The target is a PepSY domain-containing protein from Chryseobacterium.

Target sequence: MITKEQALEIVKQYLQDRKREYISIDEKDEIYYQEQKMINYGKYEDKIRNIFVVTYYLEGYQEPIPQFVIVDAETGEVHCTYTKHGYAEEWEDDDEL

Starting binder: QARRRSSRHAGGYGRFASRRQYLRFIRFLLDLIAQAKSPVKRALILRFFLDFLREQEEARRAQ

Folding the sequences together gives this model.
Amino acid sequence: MITKEQALEIVKQYLQDRKREYISIDEKDEIYYQEQKMINYGKYEDKIRNIFVVTYYLEGYQEPIPQFVIVDAETGEVHCTYTKHGYAEEWEDDDEL
Amino acid sequence: QARRRSSRHAGGYGRFASRRQYLRFIRFLLDLIAQAKSPVKRALILRFFLDFLREQEEARRAQ
């Protein structure tokens, strides 16, 4: 199982690779471990996995808007990013330079 | 561009592909609110959740 520190580093790299800007990202003490969660998206869809939830924030009109990155606790793979509009992966295919 | 939608999604704009995925997302948010220890983070997650629910109801009524 990876550590919370590793999950944080994985997400920072994941965001950088996809050129996602953010105003802040939560540190290890605000990274949560959840057991036996059924995965909604990606190669583990409908499989039960243990996850870390890493939250980063976008600028909002009055307060920051959280985005939740779901990291596999065993493999370190990012399954998806939850936004209030669905999966960020569907928006990130739009990396038009 | 039309090609930017990857093969793993089927045009699910801002929503989940199924009712099961939607319910799992709701459960995920509720679990996360229960885990969050920072009052500020809990408030931001709750605001996110309420905004999400409001948008879902508006989309349902538009149908």

Every structure and binding effect we discuss is computed, not measured in a laboratory.

## Step 1: R4K

We begin with R4K, and the predicted hold on the target is neither tighter nor looser. This loop arginine only grazes target E96, and lysine finds no lasting partner, so there seems little to lose. The starting design remains the running best.

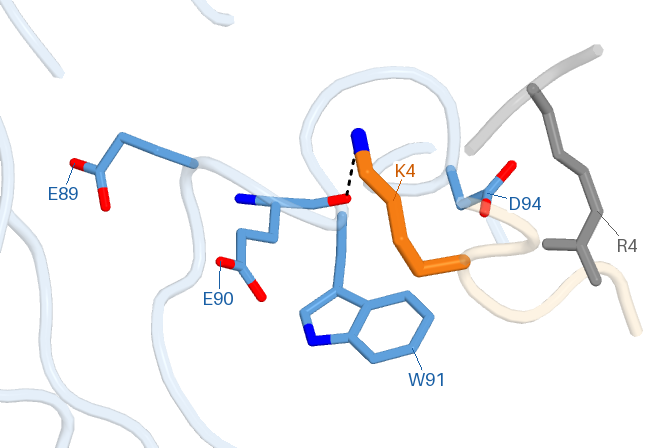
R4K near target E89, E90, W91 and D94, with the old binder overlaid on the new pose, the old side chain gray, the new one orange and target residues blue. Throughout, dashed lines are the polar contacts of just the one model drawn; the text goes by what most predictions agree on, which may be fewer bonds.

## Step 2: Y13F

With Y13F, we expect the binder to bind just as before. The replacement removes a hydroxyl from a loop residue, and neither ring makes a steady contact with the target. We keep tyrosine.

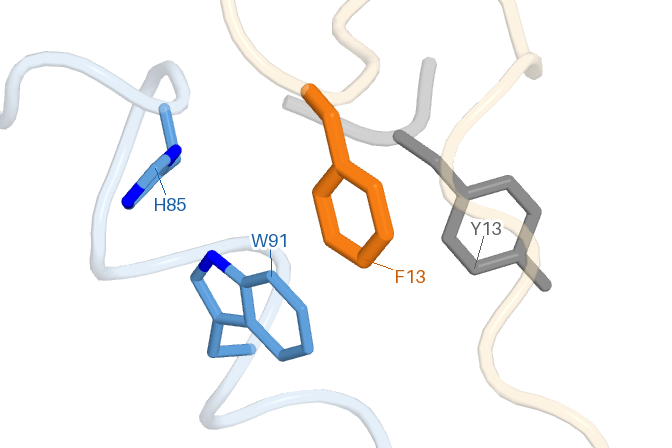
Y13F, with target H85 and W91.

## Step 3: R8E, H9L, F25N and L32V

After R8E, H9L, F25N and L32V together, modelled binding moves downward. In the binder's loop, position 8 stays unengaged and position 9 loses a faint touch on target E90.

In the first helix, binder N25 still lies against target Y82, trading an aromatic ring for hydrogen bonds to that residue and target N40. Binder V32 keeps target Y32 and F68 but no longer reaches V53. Reduced hydrophobic packing may outweigh the new hydrogen bonds, although we cannot blame any single replacement. We take none forward.

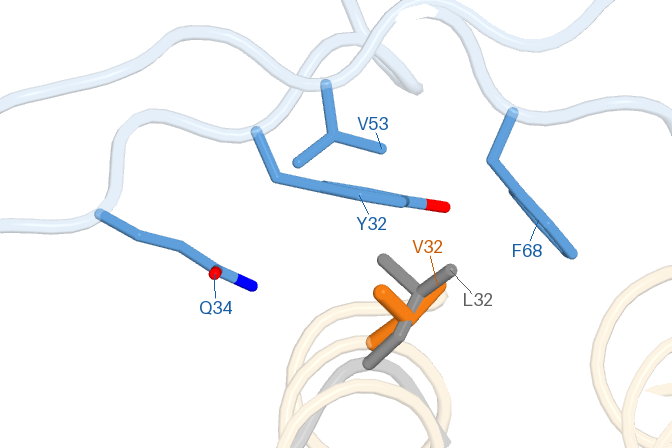
L32V, with target Y32, Q34, V53 and F68.

## Step 4: E55Y

Variant E55Y gives no change in predicted affinity. This second-helix glutamate forms a salt bridge with target K84 and a hydrogen bond to H85. Tyrosine instead rests against H85, while binder D51 meets target K84, perhaps making an even trade. Glutamate stays.

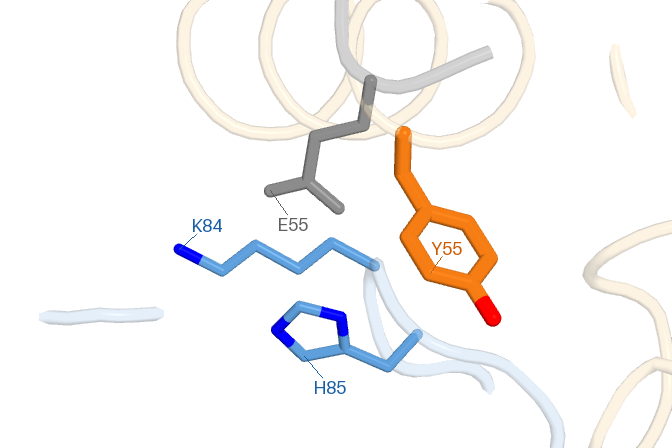
E55Y, with target K84 and H85.

## Step 5: S6A

Next comes S6A, which leaves the computed hold about the same. Neither serine nor alanine at this loop position engages the target, so we stay with the starting design.

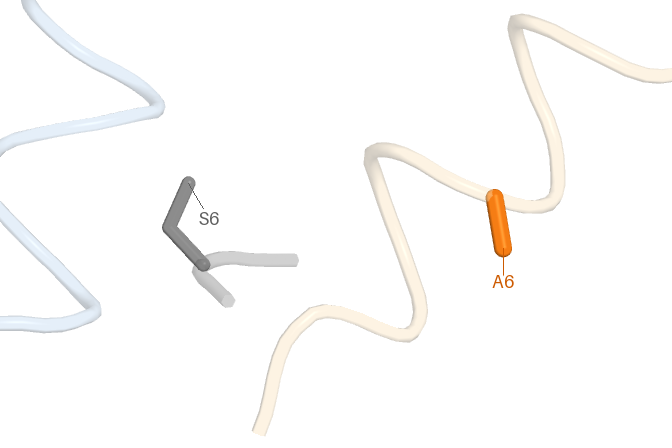
S6A, with the old binder overlaid on the new pose and no target residue near enough to draw.

## Step 6: Q35P

With Q35P, the binder is predicted to bind less avidly. At the end of the first helix, glutamine lies against target Y32 and Q34, and hydrogen-bonds to Q34 and the Y33 backbone. Proline merely brushes Y32, and binder F28 also loses touch with target Q34. Proline has no backbone amide hydrogen, so it may disturb the helix as well. We keep glutamine.

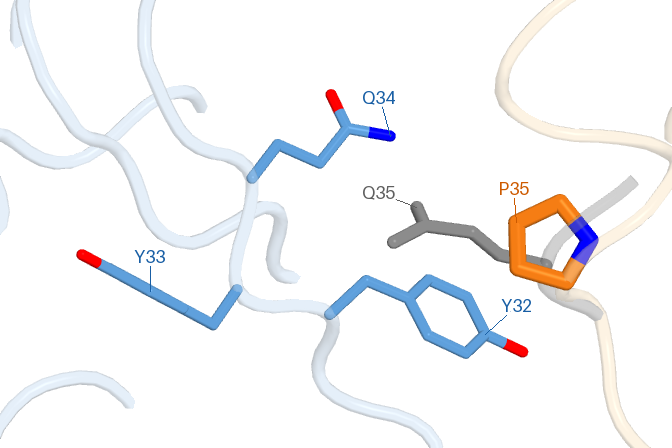
Q35P, with target Y32, Y33 and Q34.

## Step 7: Q35V

Per the model, binding after Q35V moves neither up nor down. Valine keeps the packing against target Y32 but gives up the same hydrogen bonds that proline does. Those bonds therefore look dispensable, which points toward the backbone as proline's problem. The running best is unchanged.

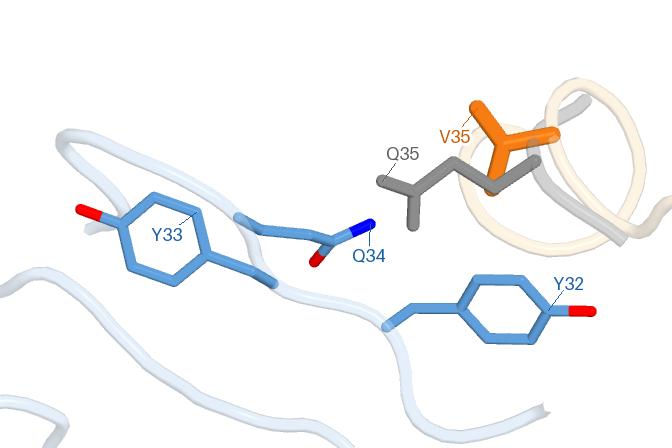
Q35V, with target Y32, Y33 and Q34.

## Step 8: R47L

Variant R47L shows no change in computed affinity. From the second helix, arginine both lies against target E63 and forms a salt bridge with it. Leucine preserves only the packing, suggesting that the charge pair adds little. We retain arginine.

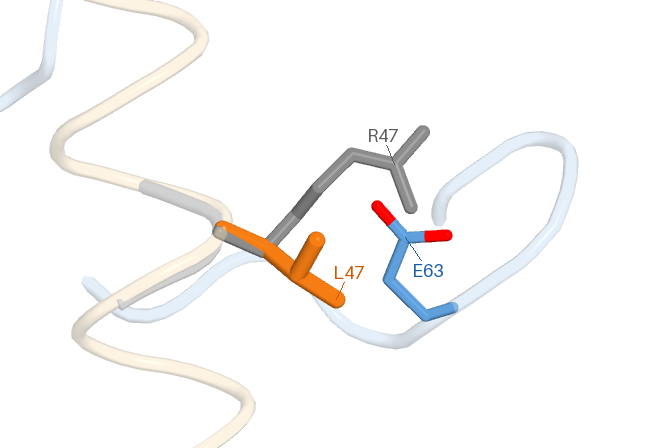
R47L, with target E63.

## Step 9: R47M

Now we try R47M, and the predicted grip neither tightens nor loosens. Methionine, like leucine, rests on target E63 without a salt bridge, which supports the same reading. Arginine stays again.

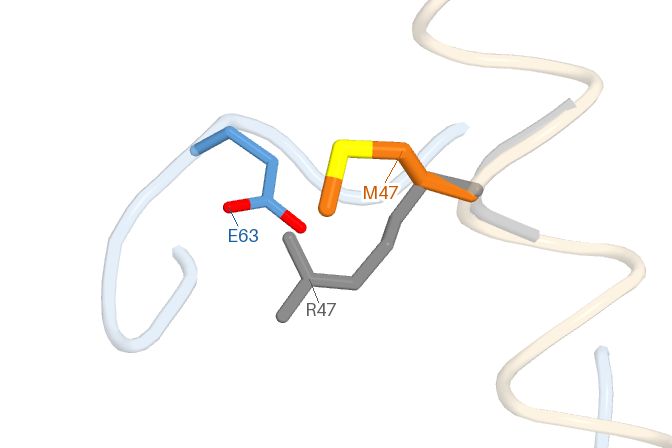
R47M, with target E63.

## Step 10: L50M

With L50M, binding is expected to be much as before. This second-helix position has no stable target contact with either hydrophobic side chain, and we leave it as leucine.

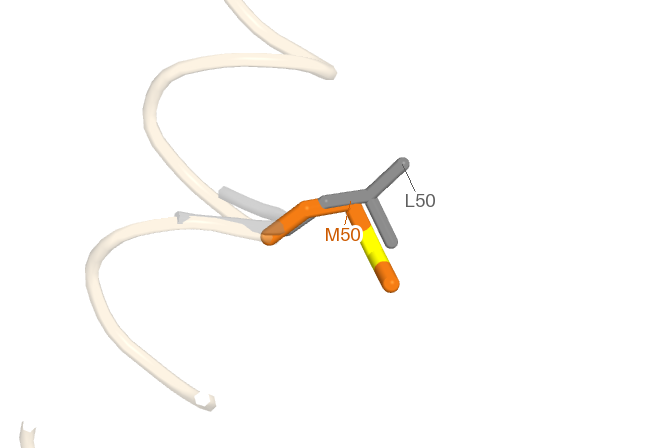
L50M, with no target residue near enough to draw.

## Step 11: R24S

After R24S, modelled binding moves upward. The first-helix arginine lies against target M38 and N40, hydrogen-bonds to N40 and forms a salt bridge with D46. Serine keeps only the M38 contact, so its own interactions do not explain the gain.

But consider the neighbours: binder R20 now meets target M38, and binder Q21 hydrogen-bonds to target D46. Farther away, binder R3 reaches target W91, while binder F16 leaves target Y82 and Y87. Removing a long side chain may let the surrounding residues settle more favorably. R24S gives us a new running best.

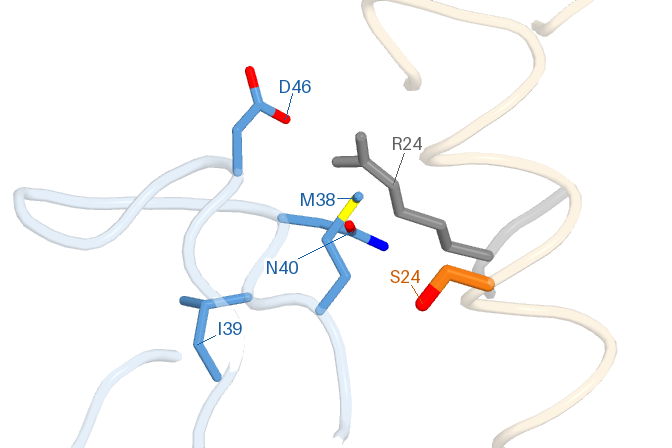
R24S, with target M38, I39, N40 and D46.

## Step 12: A36I

Variant A36I brings no change in predicted affinity. In the loop between the binder's helices, isoleucine turns alanine's glancing touch on target Y32 into fuller packing. The pose shifts, however: binder F16 regains target Y82, for example, while binder R20 loses target M38. The gains and losses may cancel, and we keep alanine.

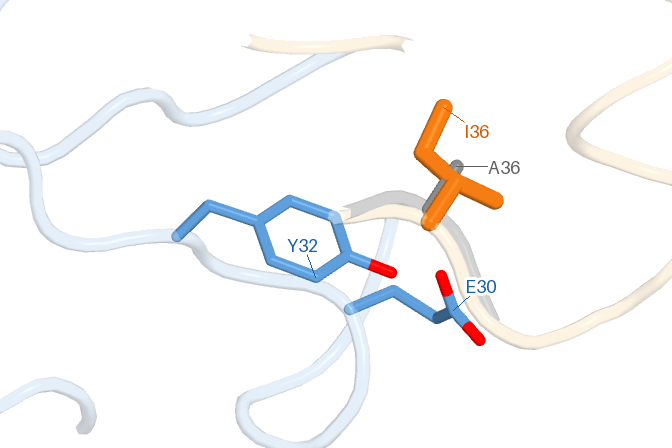
A36I, with target E30 and Y32.

## Step 13: F25W

The next replacement is F25W, and the computed hold is looser. Both rings sit against target Y82. Elsewhere, binder S24 gains a hydrogen bond to target N40, but the binder's F28 backbone loses one to target Q34, and binder R3 and K37 lose their packing with target W91 and Y32, respectively. Perhaps the bulkier indole nudges the helix out of its best fit. Phenylalanine stays.

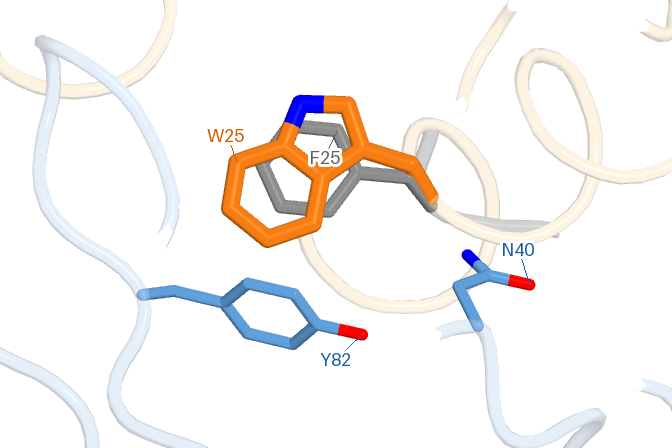
F25W, with target N40 and Y82.

## Step 14: R8N, F28Q, D31E and K37N

With R8N, F28Q, D31E and K37N, the binder is predicted to bind far less avidly. Binder F28 spreads across target Q34, I51, V53, F68, I70 and Y82, a largely hydrophobic patch on the strands. Glutamine retains only Y82, to which it also hydrogen-bonds.

Binder position 8 remains unengaged, and binder E31 keeps the salt bridge to target K37 while adding contact with Q34. The binder's own K37, on becoming asparagine, exchanges target Y32 for a hydrogen bond to the D29 backbone. Losing the ring at 28 is the likeliest cause, though no variant isolates it. We discard all four.

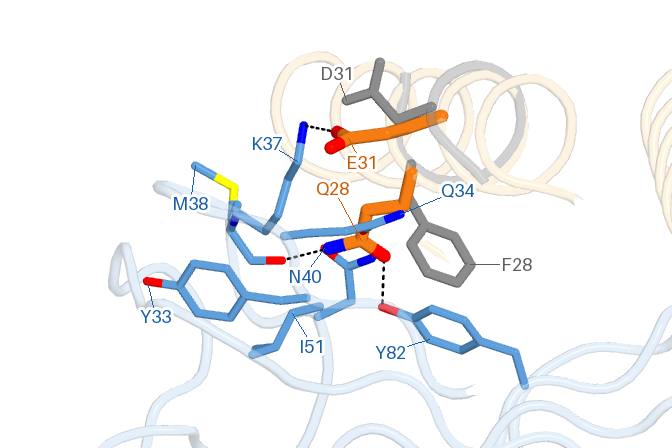
F28Q and D31E, with target Y33, Q34, K37, M38, N40, I51 and Y82.

## Step 15: R15P

Per the model, R15P moves binding upward from the running best. This loop arginine hydrogen-bonds to the backbone of target T83 and K84 and touches G86. Proline gives up those bonds and nestles against G86 and Y87. Next door, binder F16 regains target Y82 and Y87, and binder S24 also picks up a hydrogen bond to target N40.

Proline's rigidity may hold this loop in a shape that presents F16 to the target's aromatic rings. We carry R15P forward with R24S.

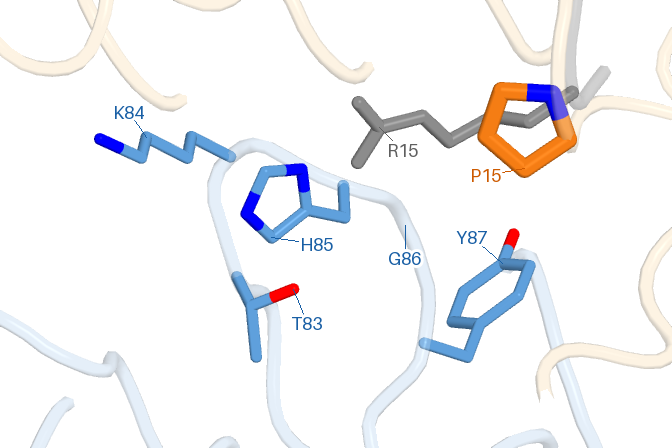
R15P, with target T83, K84, H85, G86 and Y87.

## Step 16: S7A

Variant S7A yields no change in modelled affinity. This loop position has no persistent target partner before or after, and the running best stands.

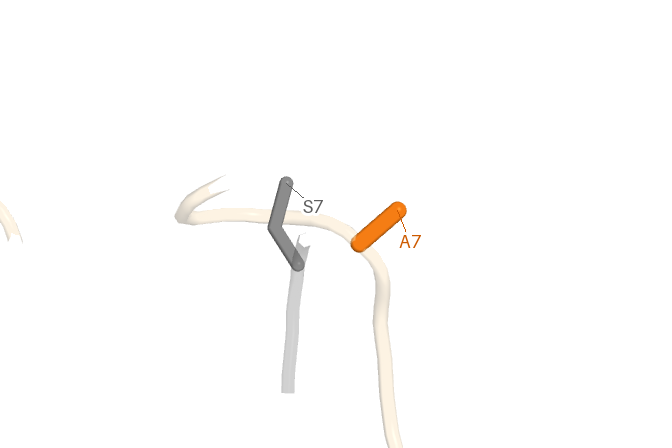
S7A, with no target residue near enough to draw.

## Step 17: F16V

We turn to F16V, and the predicted grip loosens. Phenylalanine contacts target N40, Y82 and Y87, whereas the smaller valine holds none of them. The pose shifts, and binder P15 comes away from target G86 and Y87. Binder Y13 does reach G86, but the ring at 16 appears to anchor this stretch of loop. We keep it.

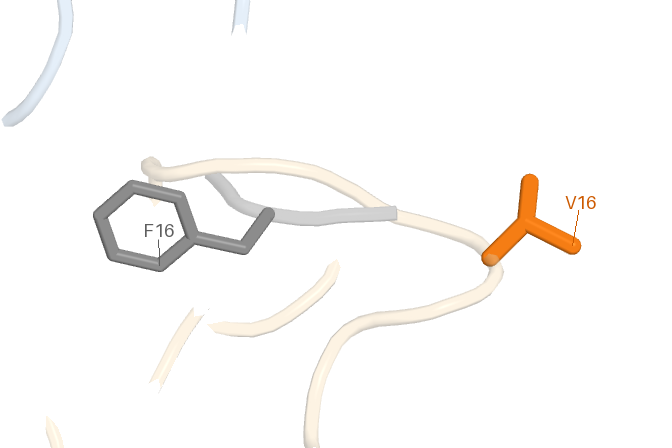
F16V, with the old binder overlaid on the new pose and no target residue near enough to draw.

## Step 18: A2R, S7A, G14V and Q35H

With A2R, S7A, G14V and Q35H, we expect the binder to bind more avidly. Binder position 2 only skims target D93 before and after, and position 7 stays free. Histidine at 35 loses the hydrogen bonds to target Y33 and Q34 and just grazes Y32.

The new contacts cluster around binder position 14. Where glycine has no steady partner, valine sits against target Y41 and E89 and forms a backbone-to-backbone hydrogen bond with Y87. As the pose shifts, binder G12 pairs its backbone with target E89, and binder Y13 and F16 meet target H85 and G86, respectively, although binder P15 and R20 lose their packing.

Valine favors extended backbones, so it may encourage this strand-like pairing, but G14V is never tested alone. All four replacements enter the running best.

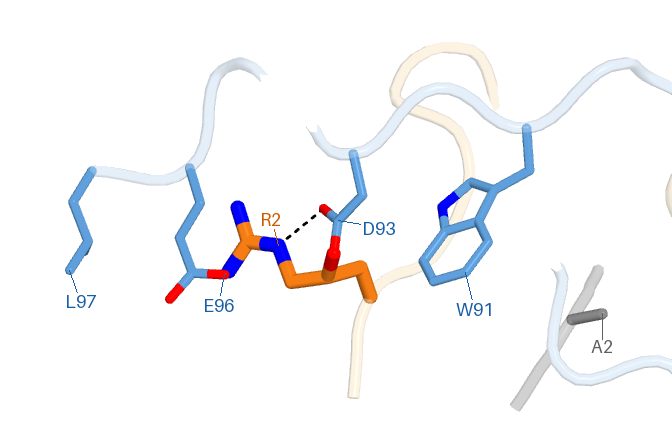
A2R near target W91, D93, E96 and L97, with the old binder overlaid on the new pose.

## Step 19: K41F

After K41F, computed binding moves neither up nor down. This second-helix lysine forms salt bridges with target D26 and E30 and a hydrogen bond to Y57. Phenylalanine instead lies against target Y32 and T55, and among other rearrangements binder I45 reaches target P66 and F68. New packing seems to offset the lost polar contacts. We keep lysine.

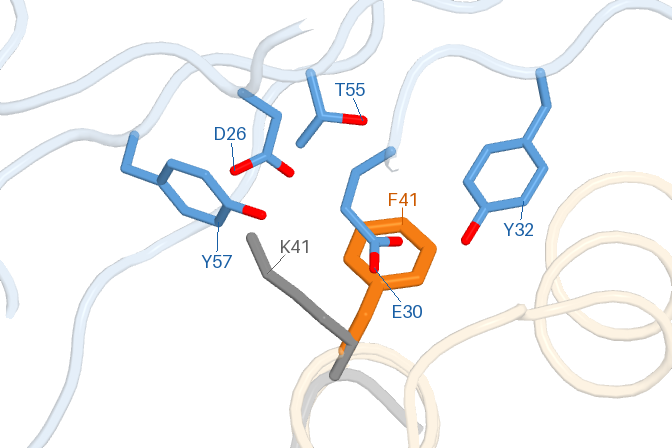
K41F, with target D26, E30, Y32, T55 and Y57.

## What this target wants

Our best design comes from step 18 and carries A2R, S7A, G14V, R15P, R24S and Q35H. It is predicted to bind far better than the start, with a confidently modelled interface.

Final binder: QRRRRSARHAGGYVPFASRRQYLSFIRFLLDLIAHAKSPVKRALILRFFLDFLREQEEARRAQ

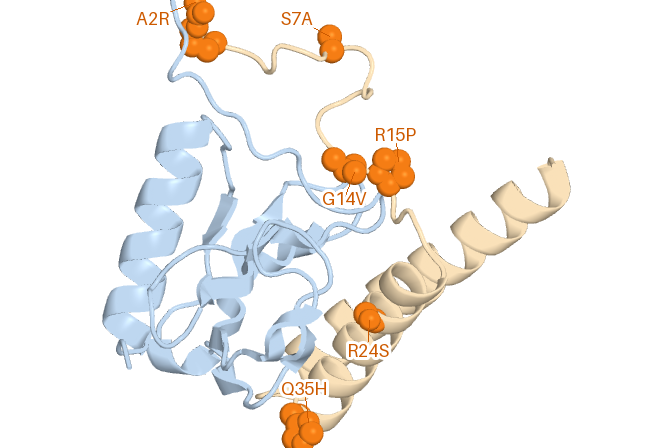
The final complex, with the target pale blue, the binder pale orange and side chains that differ from the start as orange spheres.

The predictions favor a hydrophobic first-helix face, with binder F25, F28, L29 and L32 covering target Y32, V53, F68, I70 and Y82. They also favor a loop that follows target H85 through E89, with proline at binder position 15, an aromatic ring at 16 and probably valine at 14. At binder position 24, small serine is preferred to arginine.

On the second helix, binder L44 and F48 add hydrophobic packing around target Y57, P66 and F68, though neither is varied here. The salt bridges from binder positions 41, 47 and 55 can each give way to packing at no evident predicted cost.

In the binder, the predictions argue against proline at 35, tryptophan at 25 and valine at 16. More tentatively, because these changes come in groups, they also argue against polar side chains at 25 and 28 and a shorter one at 32.